Engineer: The target is a BON domain-containing protein from Actinomycetes.

Target sequence: MGDLDRYQIRLQGRLDESWSDWFEGFTVTNENGGTTTLTGPVIDQSALHGLLRRVGDLGVTLISVNVLERPTTASPSAPTAPTARSTQP

Starting nanobody: QLQLVESGGGLVQPGGSLRLSCEASGFIFSLHNMYWYRQAPGKQRELVAFILNDGTIRYADSVKGRFTISRDNAKNTVYLQMNSLRPEDTAIYYCVTGLTDDGYLKKYWGKGTPVTVSS

Modelled complex:
């Protein structure tokens, strides 16, 4: 529950609120620079892949996928999804 | 000037078939995903099937094996072949696409074509 890794998914363009049901459990933030950030917990890699599939099904361009560091754990000691660009398809 | 015009709806007996068409204009059809939604009386709109610009196809579980979506980019048209129709398929069927307008990806809806499955 509170132990789930949180992900930040950045998309090209902004999403109208009519698509919000596609990203249940995620905060959708339309950024001033014309991008969209999805932020939320992901229970496992299968759930991550499902989220990324939904992004593709909308026809939006994926910019990046990042795991967010928890505020109290500054040390990246275990293999996690790489930050930014290294996870781009 | 975006237009989505559905046709092919009508009254059909259970077990029958209908083929819906949606002719699109006002955007580059081949670059956009196309979706079919339906709304039964008194219910919310629900996704039925979609076809992406790369040819990927997905269906709602309630219609798998009975409905087939396809597109013809040369005719700017998406189709929904509906076989083995049931009374619960009775709805207004809408053609939908996503298009960026005013900086946002928005859903655009056709007027709908009514389908009634009744004995």
């Amino acid at each position: 529950m509170g132990d789930l890794d949180r992900y930040q998914i950045r998309l090209q363009g902004r999403l109208d609120e009519s698509w919000s049901d596609w990203f249940e459990g995620f905060t959708v933030t339309n950024e001033n620079g014309g991008t969209t950030t999805l932020t939320g917990p992901v229970i496992d890699q299968s759930a991550l892949h499902g989220l990324l599939r939904r992004v593709g099904d909308l026809g939006v361009t994926l910019i990046s996928v990042n795991v967010l560091e928890r505020p109290t754990t500054a040390s990246p000691s275990a293999p996690t999804a790489p930050t930014a660009r290294s996870t781009q398809p | 000037q975006l237009q989505l015009v559905e046709s092919g709806g009508g009254l059909v007996q259970p077990g029958g078939s209908l083929r819906l068409s949606c002719e699109a204009s006002g955007f580059i059809f081949s670059l956009h995903n196309m979706y079919w939604y339906r709304q039964a009386p008194g219910k919310q709109r629900e996704l039925v099937a979609f076809i992406l610009n790369d040819g990927t196809i997905r269906y709602a579980d309630s219609v798998k094996g009975r409905f087939t979506i396809s597109r013809d980019n040369a005719k700017n048209t998406v189709y929904l072949q509906m076989n083995s129709l049931r009374p619960e398929d009775t709805a207004i069927y809408y053609c939908v696409t996503g298009l960026t307008d005013d900086g946002y990806l928005k859903k655009y809806w056709g007027k709908g074509t009514p389908v009634t499955v009744s004995s």

Analyst: Every structure and effect on binding here is a computed prediction, presumably a reasonable guess, and none is measured.

Engineer: What happens with the binder swaps Phe29→Ala in CDR1 and Tyr104→Trp in CDR3?

Analyst: They are predicted to boost binding, so this mutant becomes the incumbent. Trp104 keeps tyrosine's contacts with target Arg14, Asp16 and Asn30 and adds Leu15, plausibly through its broader ring. Binder Tyr37 gains a hydrogen bond to target Trp22, and binder Gly103 a backbone bond to target Arg14. Position 29 makes no lasting contact either way, though it may still contribute.

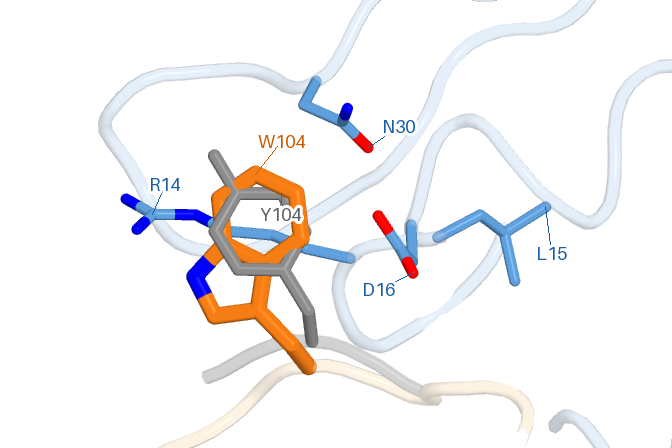
Binder Tyr104→Trp, old side chain gray and new orange, with target Arg14, Leu15, Asp16 and Asn30 in blue. Each close-up shows one of several predicted models, with close polar atoms joined by dashes; the text goes by what most predictions agree on, which may be fewer bonds.

Engineer: How about Gly98→Met and Leu105→Phe, both in CDR3?

Analyst: That pair is predicted to diminish binding. Met98 rests on target Trp19, which glycine only grazed. Phe105 reaches target Gly13 and Val60 but gives up leucine's packing on Trp19 and backbone bond to Asp16. Binder Tyr37 also loses its hydrogen bond, so the losses may outweigh the gains.

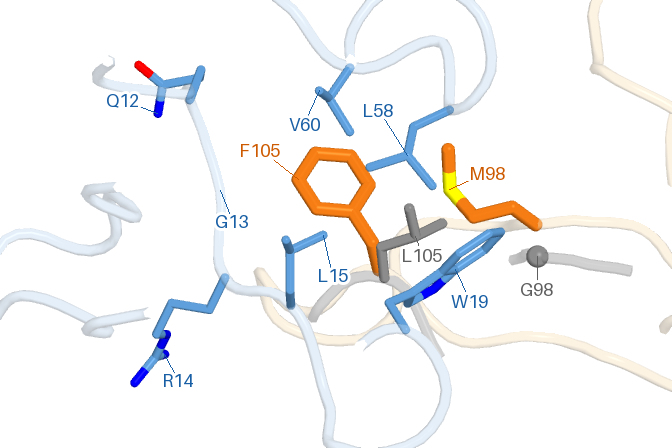
Leu105→Phe and Gly98→Met with target Gly13, Leu15, Trp19 and Val60.

Engineer: And Tyr35→Thr in CDR1 with Arg58→Gly in CDR2?

Analyst: This is predicted to be severely damaging, and the mutant cannot be placed reliably. Tyr35 lay against target Trp19 and Trp22 and bonded to Asp57's backbone, while binder Arg58 formed a salt bridge with that aspartate. Much smaller residues presumably cannot span those gaps.

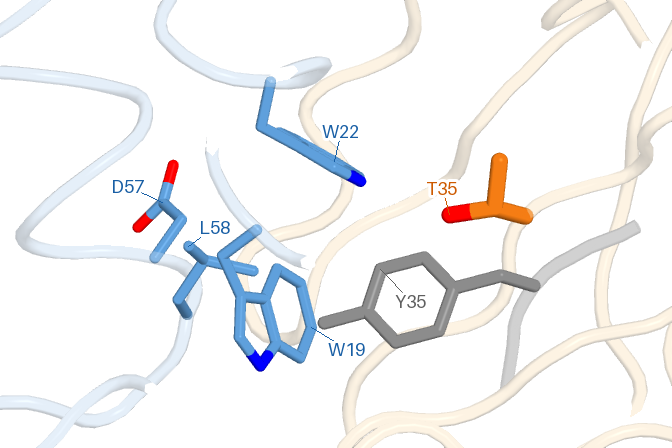
Tyr35→Thr with target Trp19, Trp22, Asp57 and Leu58.

Engineer: What do Gly98→Ile and Trp104→Glu do?

Analyst: They are predicted to be damaging. The new arrangement is uncertain, but glutamate would replace a broad ring with a negative charge near target Asp16, and isoleucine might crowd target Trp19.

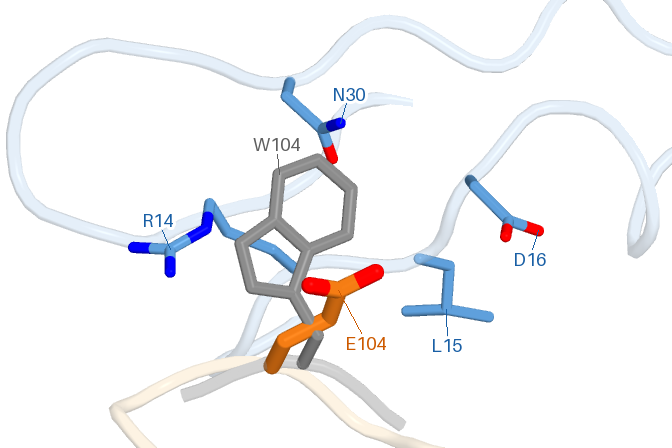
Trp104→Glu with target Arg14, Leu15, Asp16 and Asn30.

Engineer: What about Arg58→His with Trp104→Asp?

Analyst: Predicted binding diminishes sharply, with no dependable placement. Histidine, short and mostly neutral, is unlikely to keep the salt bridge to target Asp57, and aspartate offers little of tryptophan's packing surface.

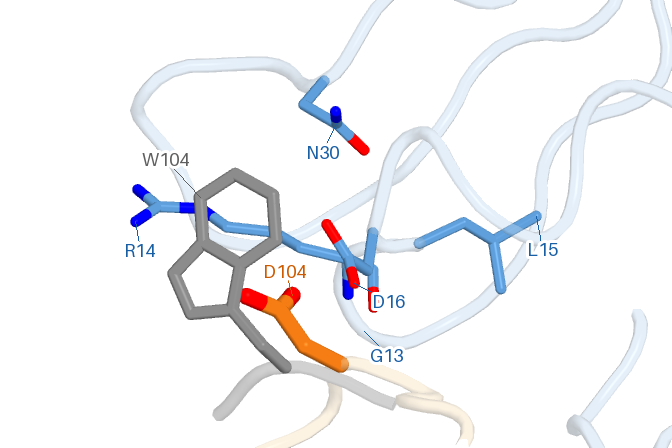
Trp104→Asp, laid onto the incumbent's pose, with target Arg14, Leu15, Asp16 and Asn30.

Engineer: How does Asn33→Leu in CDR1 fare with Leu105→Ile?

Analyst: The pair is predicted to diminish binding, and its geometry is unclear. Leucine's side chain cannot reproduce Asn33's hydrogen bond to the backbone of target Asp57. Isoleucine branches close to the main chain, which might disturb position 105's backbone pairing with target Arg14 and Asp16.

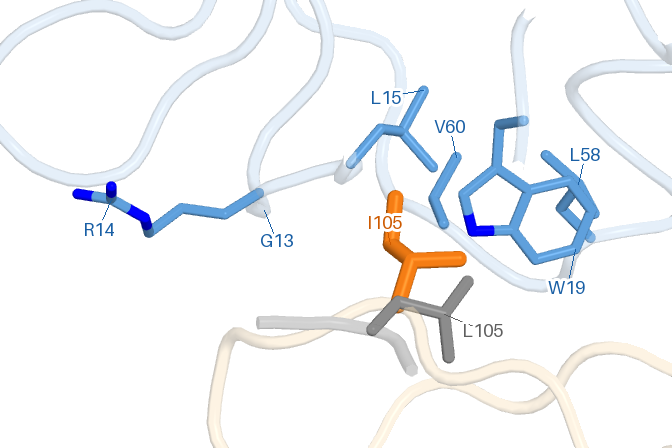
Leu105→Ile with target Arg14, Leu15, Trp19 and Leu58.

Engineer: And Leu99→Ile with Lys107→Arg, both in CDR3?

Analyst: These are predicted to be tolerated, with little change, so the incumbent stays. Position 99 has no stable contact before or after. Arg107 preserves lysine's charge, its salt bridge to target Asp21 and its packing on Trp19. Binder Leu105 gains contact with target Leu58, while binder Tyr35, Tyr37 and Leu105 shed other interactions.

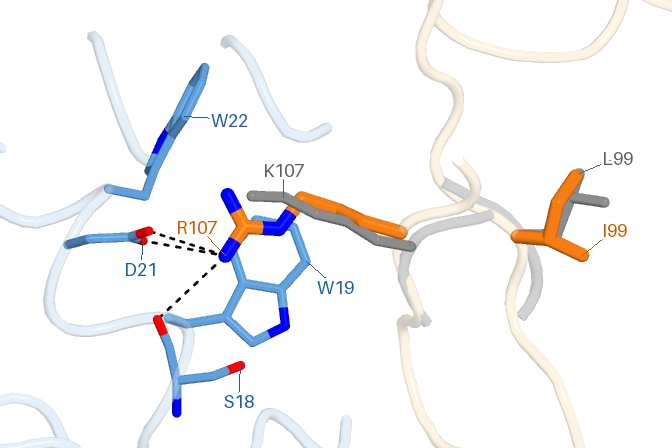
Lys107→Arg and Leu99→Ile with target Ser18, Trp19, Asp21 and Trp22.

Engineer: What of Phe50→Tyr in CDR2 with Lys107→Asn?

Analyst: Predicted binding is about the same, and neither swap is kept. Tyr50 retains packing on target Trp22 and Asp57 and adds a hydrogen bond to Asp57. Asn107 still meets target Ser18 and Trp19 but loses the Asp21 salt bridge. Gain and loss may cancel.

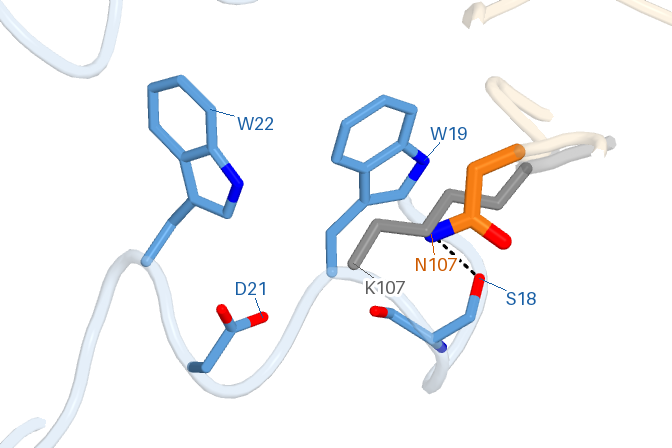
Lys107→Asn with target Ser18, Trp19, Asp21 and Trp22.

Engineer: What follows from Phe50→Met and Arg58→Asp?

Analyst: They are predicted to be damaging, leaving no trustworthy arrangement. Aspartate would face target Asp57 with a like charge where arginine made a salt bridge, and methionine removes the ring that lay against target Trp22. Either could matter.

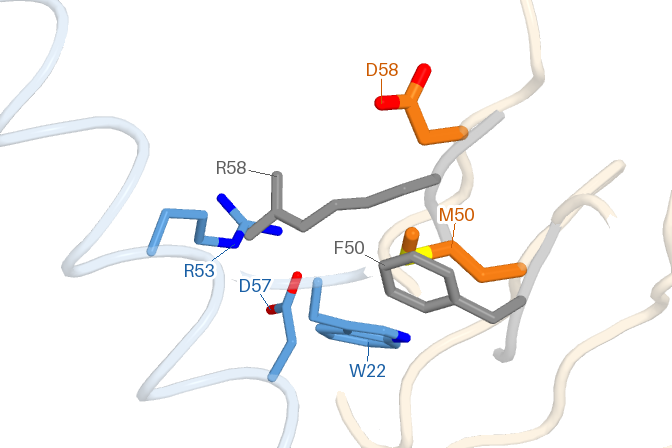
Arg58→Asp and Phe50→Met with target Trp22, Arg53 and Asp57.

Engineer: How about Phe50→Leu with Leu105→Tyr?

Analyst: This is predicted to be highly advantageous, and the mutant becomes the incumbent. Tyr105 keeps the backbone bonds to target Arg14, Asp16 and Trp19, trades packing on Leu15 for Leu58 and Val60, and hydrogen bonds to Leu58's backbone. Leu50 leaves target Trp22 but still touches Asp57.

Binder Asn33 moves its bond from target Asp57 to Leu58's backbone, binder Tyr35 also bonds there, and binder Leu52 meets target Gly59. Binder Gly103's bond and Arg58's packing on target Asp57 disappear, though the salt bridge remains. A closer fit around target Leu58 may explain the gain, but the swaps' shares cannot be separated.

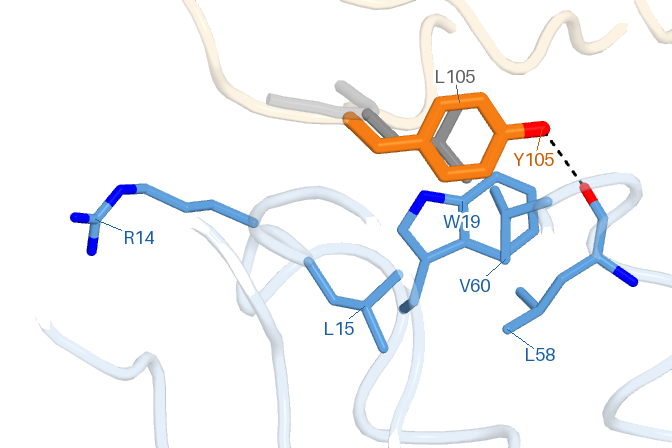
Leu105→Tyr with target Arg14, Leu15, Trp19, Leu58 and Val60.

Engineer: From there, what do Arg58→Tyr and Tyr105→Asn do?

Analyst: They are predicted to diminish binding greatly. No convincing complex emerges, but the swaps remove the charge that paired with target Asp57 and the ring that lay on target Trp19, Leu58 and Val60.

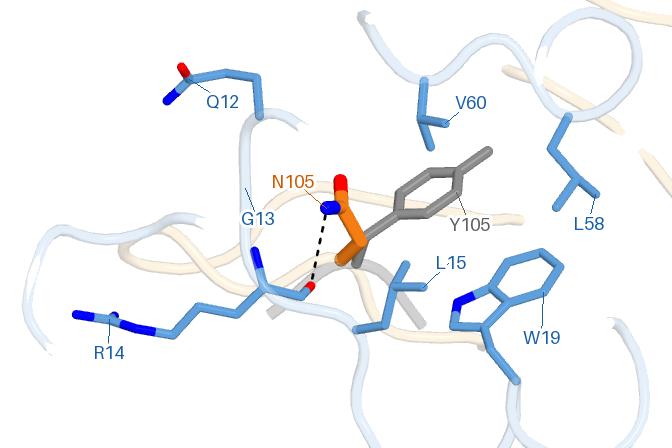
Tyr105→Asn with target Arg14, Trp19, Leu58 and Val60.

Engineer: And Lys106→Asn with Lys107→Gln, in CDR3?

Analyst: That is predicted to be very damaging. Asn106 still touches target Asp16, and Gln107 target Ser18 and Trp19, but the Ser18 hydrogen bond and Asp21 salt bridge go. Binder Tyr37's bond and Leu52's packing go too. Since losing that salt bridge was tolerated with Asn107, it seems an incomplete explanation.

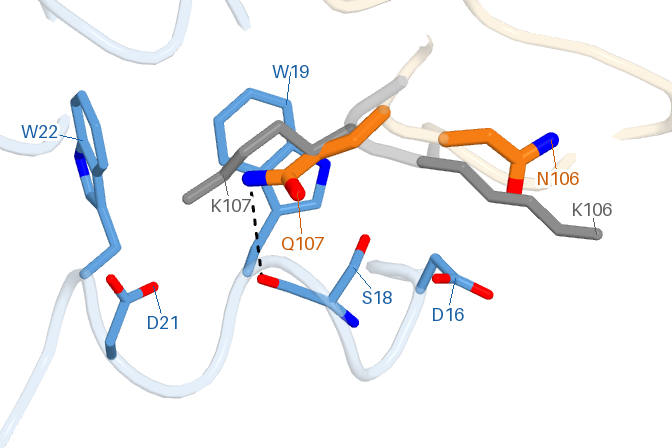
Lys107→Gln and Lys106→Asn with target Asp16, Ser18, Trp19 and Asp21.

Engineer: What about Trp104→Arg with Lys107→Glu?

Analyst: Predicted binding diminishes steeply, and the binder's position is unresolved. Repulsion is plausible, since Arg104 would sit near target Arg14, where tryptophan packed, and Glu107 near target Asp21, lysine's former partner.

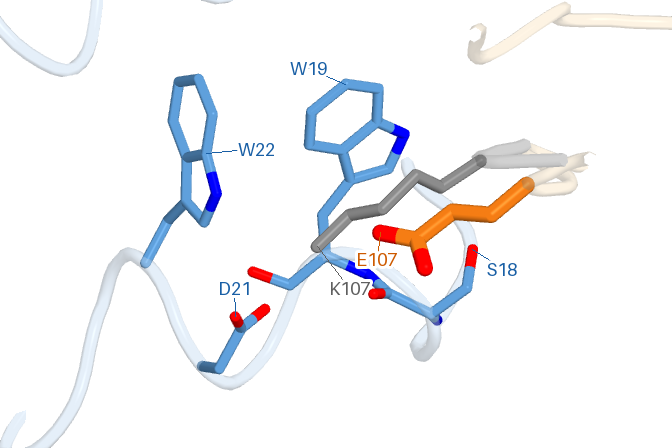
Lys107→Glu, laid onto the incumbent's pose, with target Ser18, Trp19, Asp21 and Trp22.

Engineer: How do Trp104→Asp and Tyr105→Leu fare?

Analyst: They are predicted to be strongly damaging. Asp104 gains a salt bridge to target Arg14, but sits near the like charge of Asp16 and loses tryptophan's packing. Leu105 keeps the backbone pairing yet loses target Val60 and the bond to Leu58. Binder Tyr35, Tyr37 and Leu52 also lose interactions, and the salt bridge apparently cannot compensate.

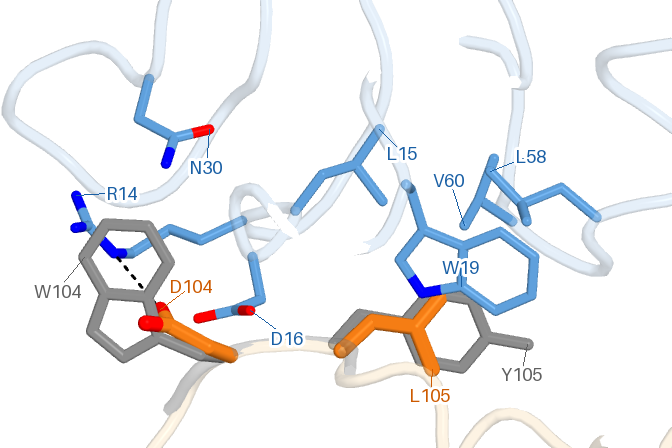
Tyr105→Leu and Trp104→Asp with target Arg14, Asp16, Trp19, Leu58 and Val60.

Engineer: And Gly103→Lys in CDR3 with Tyr105→Asn?

Analyst: Heavy damage to binding is predicted, without a reliable structure. Asparagine probably cannot cover target Trp19, Leu58 and Val60 as tyrosine did. Lysine could restrict the loop or repel target Arg14, which glycine merely brushed.

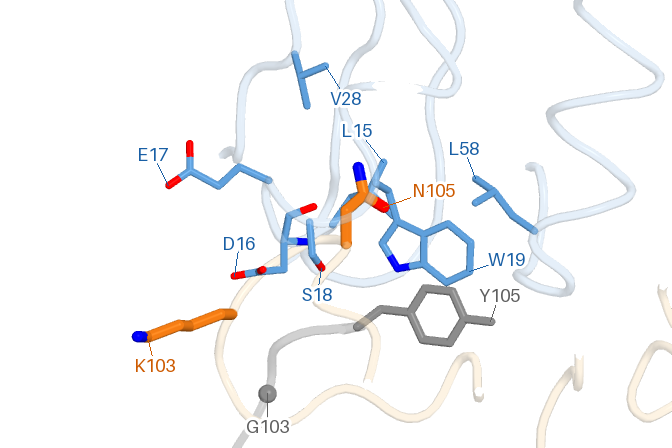
Tyr105→Asn and Gly103→Lys, laid onto the incumbent's pose, with target Leu15, Asp16, Trp19 and Leu58.

Engineer: What happens with Leu52→Ser in CDR2 and Tyr105→Phe?

Analyst: These are predicted to diminish binding markedly. Phe105 still lies on target Trp19, Leu58 and Val60 but has no hydroxyl to bond with Leu58's backbone, and binder Tyr35 loses its bond there too. That suggests the hydroxyl matters, although Ser52 also gives up leucine's contact with target Gly59.

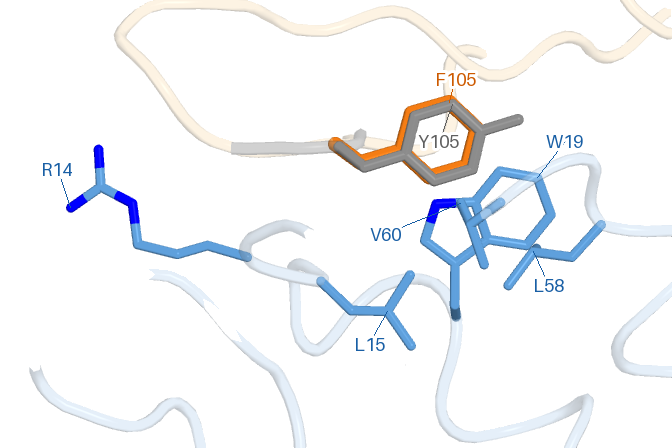
Tyr105→Phe with target Leu15, Trp19, Leu58 and Val60.

Engineer: How about Asn33→Leu with Tyr105→Leu?

Analyst: The combination is predicted to be highly damaging. Leu33 finds target Trp22, but neither leucine bonds to target Leu58's backbone, and Leu105 loses target Val60 and the Asp16 pairing. Binder Tyr35 loses its bonds to the target backbone and its packing on target Trp19. Nonpolar contact seems a poor substitute for this polar network.

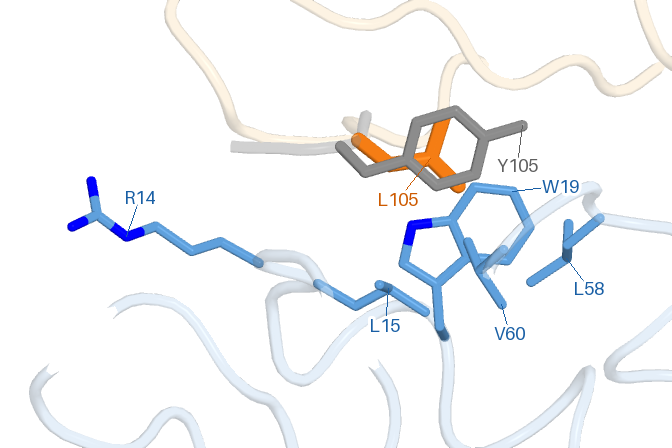
Tyr105→Leu with target Arg14, Leu15, Trp19, Leu58 and Val60.

Engineer: And Tyr35→Trp with Tyr105→Trp?

Analyst: They are predicted to diminish binding drastically, with no credible placement. Both tyrosines bonded to target Leu58's backbone, and tryptophan lacks their hydroxyl and may be too bulky there.

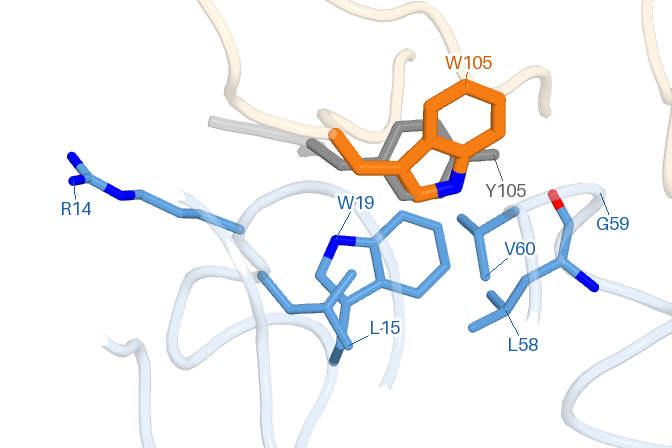
Tyr105→Trp with target Trp19, Leu58, Gly59 and Val60.

Engineer: Which design comes out best overall?

Analyst: The incumbent carrying Phe29→Ala, Phe50→Leu, Tyr104→Trp and Leu105→Tyr. Together these are predicted to boost binding greatly over the start, with moderate confidence in the interface.

Its sequence: QLQLVESGGGLVQPGGSLRLSCEASGFIASLHNMYWYRQAPGKQRELVALILNDGTIRYADSVKGRFTISRDNAKNTVYLQMNSLRPEDTAIYYCVTGLTDDGWYKKYWGKGTPVTVSS

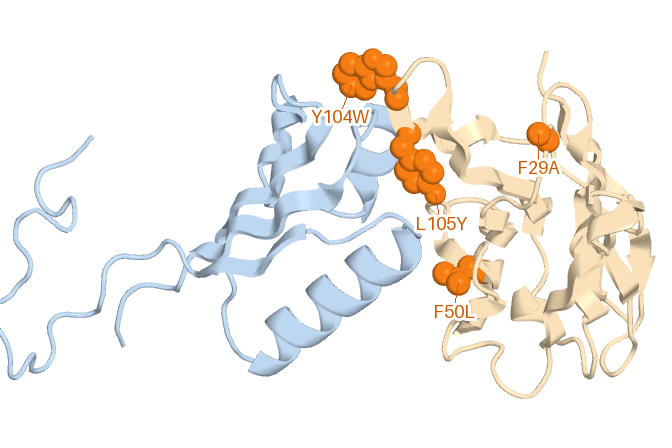
The final complex, target pale blue and binder pale orange, with side chains that differ from the start as orange spheres.

Engineer: So what does this target want from a binder?

Analyst: The swaps come in pairs, so individual preferences are inferences. In CDR3, the predictions favor a broad aromatic, Trp104, over target Arg14, Leu15, Asp16 and Asn30. Beside it, Tyr105 pairs its backbone with that target loop while its ring covers target Trp19, Leu58 and Val60. Binder Asn33, Tyr35 and Tyr105 supply polar groups to target Leu58's backbone, and Tyr35 and framework Tyr37 lie against target Trp22.

Around these, the predictions favor keeping binder Arg58 opposite target Asp57, Leu52 against target Gly59, and Lys106 and Lys107 near target Asp16 and Asp21. Binder positions 50 and 107 allow some latitude, with leucine or tyrosine at 50 and arginine or asparagine at 107 accepted in particular pairings. The predictions disfavor acidic residues at binder positions 58, 104 and 107, arginine at 104, and replacing Tyr35 or Tyr105 with side chains that cannot offer both a ring and a hydroxyl.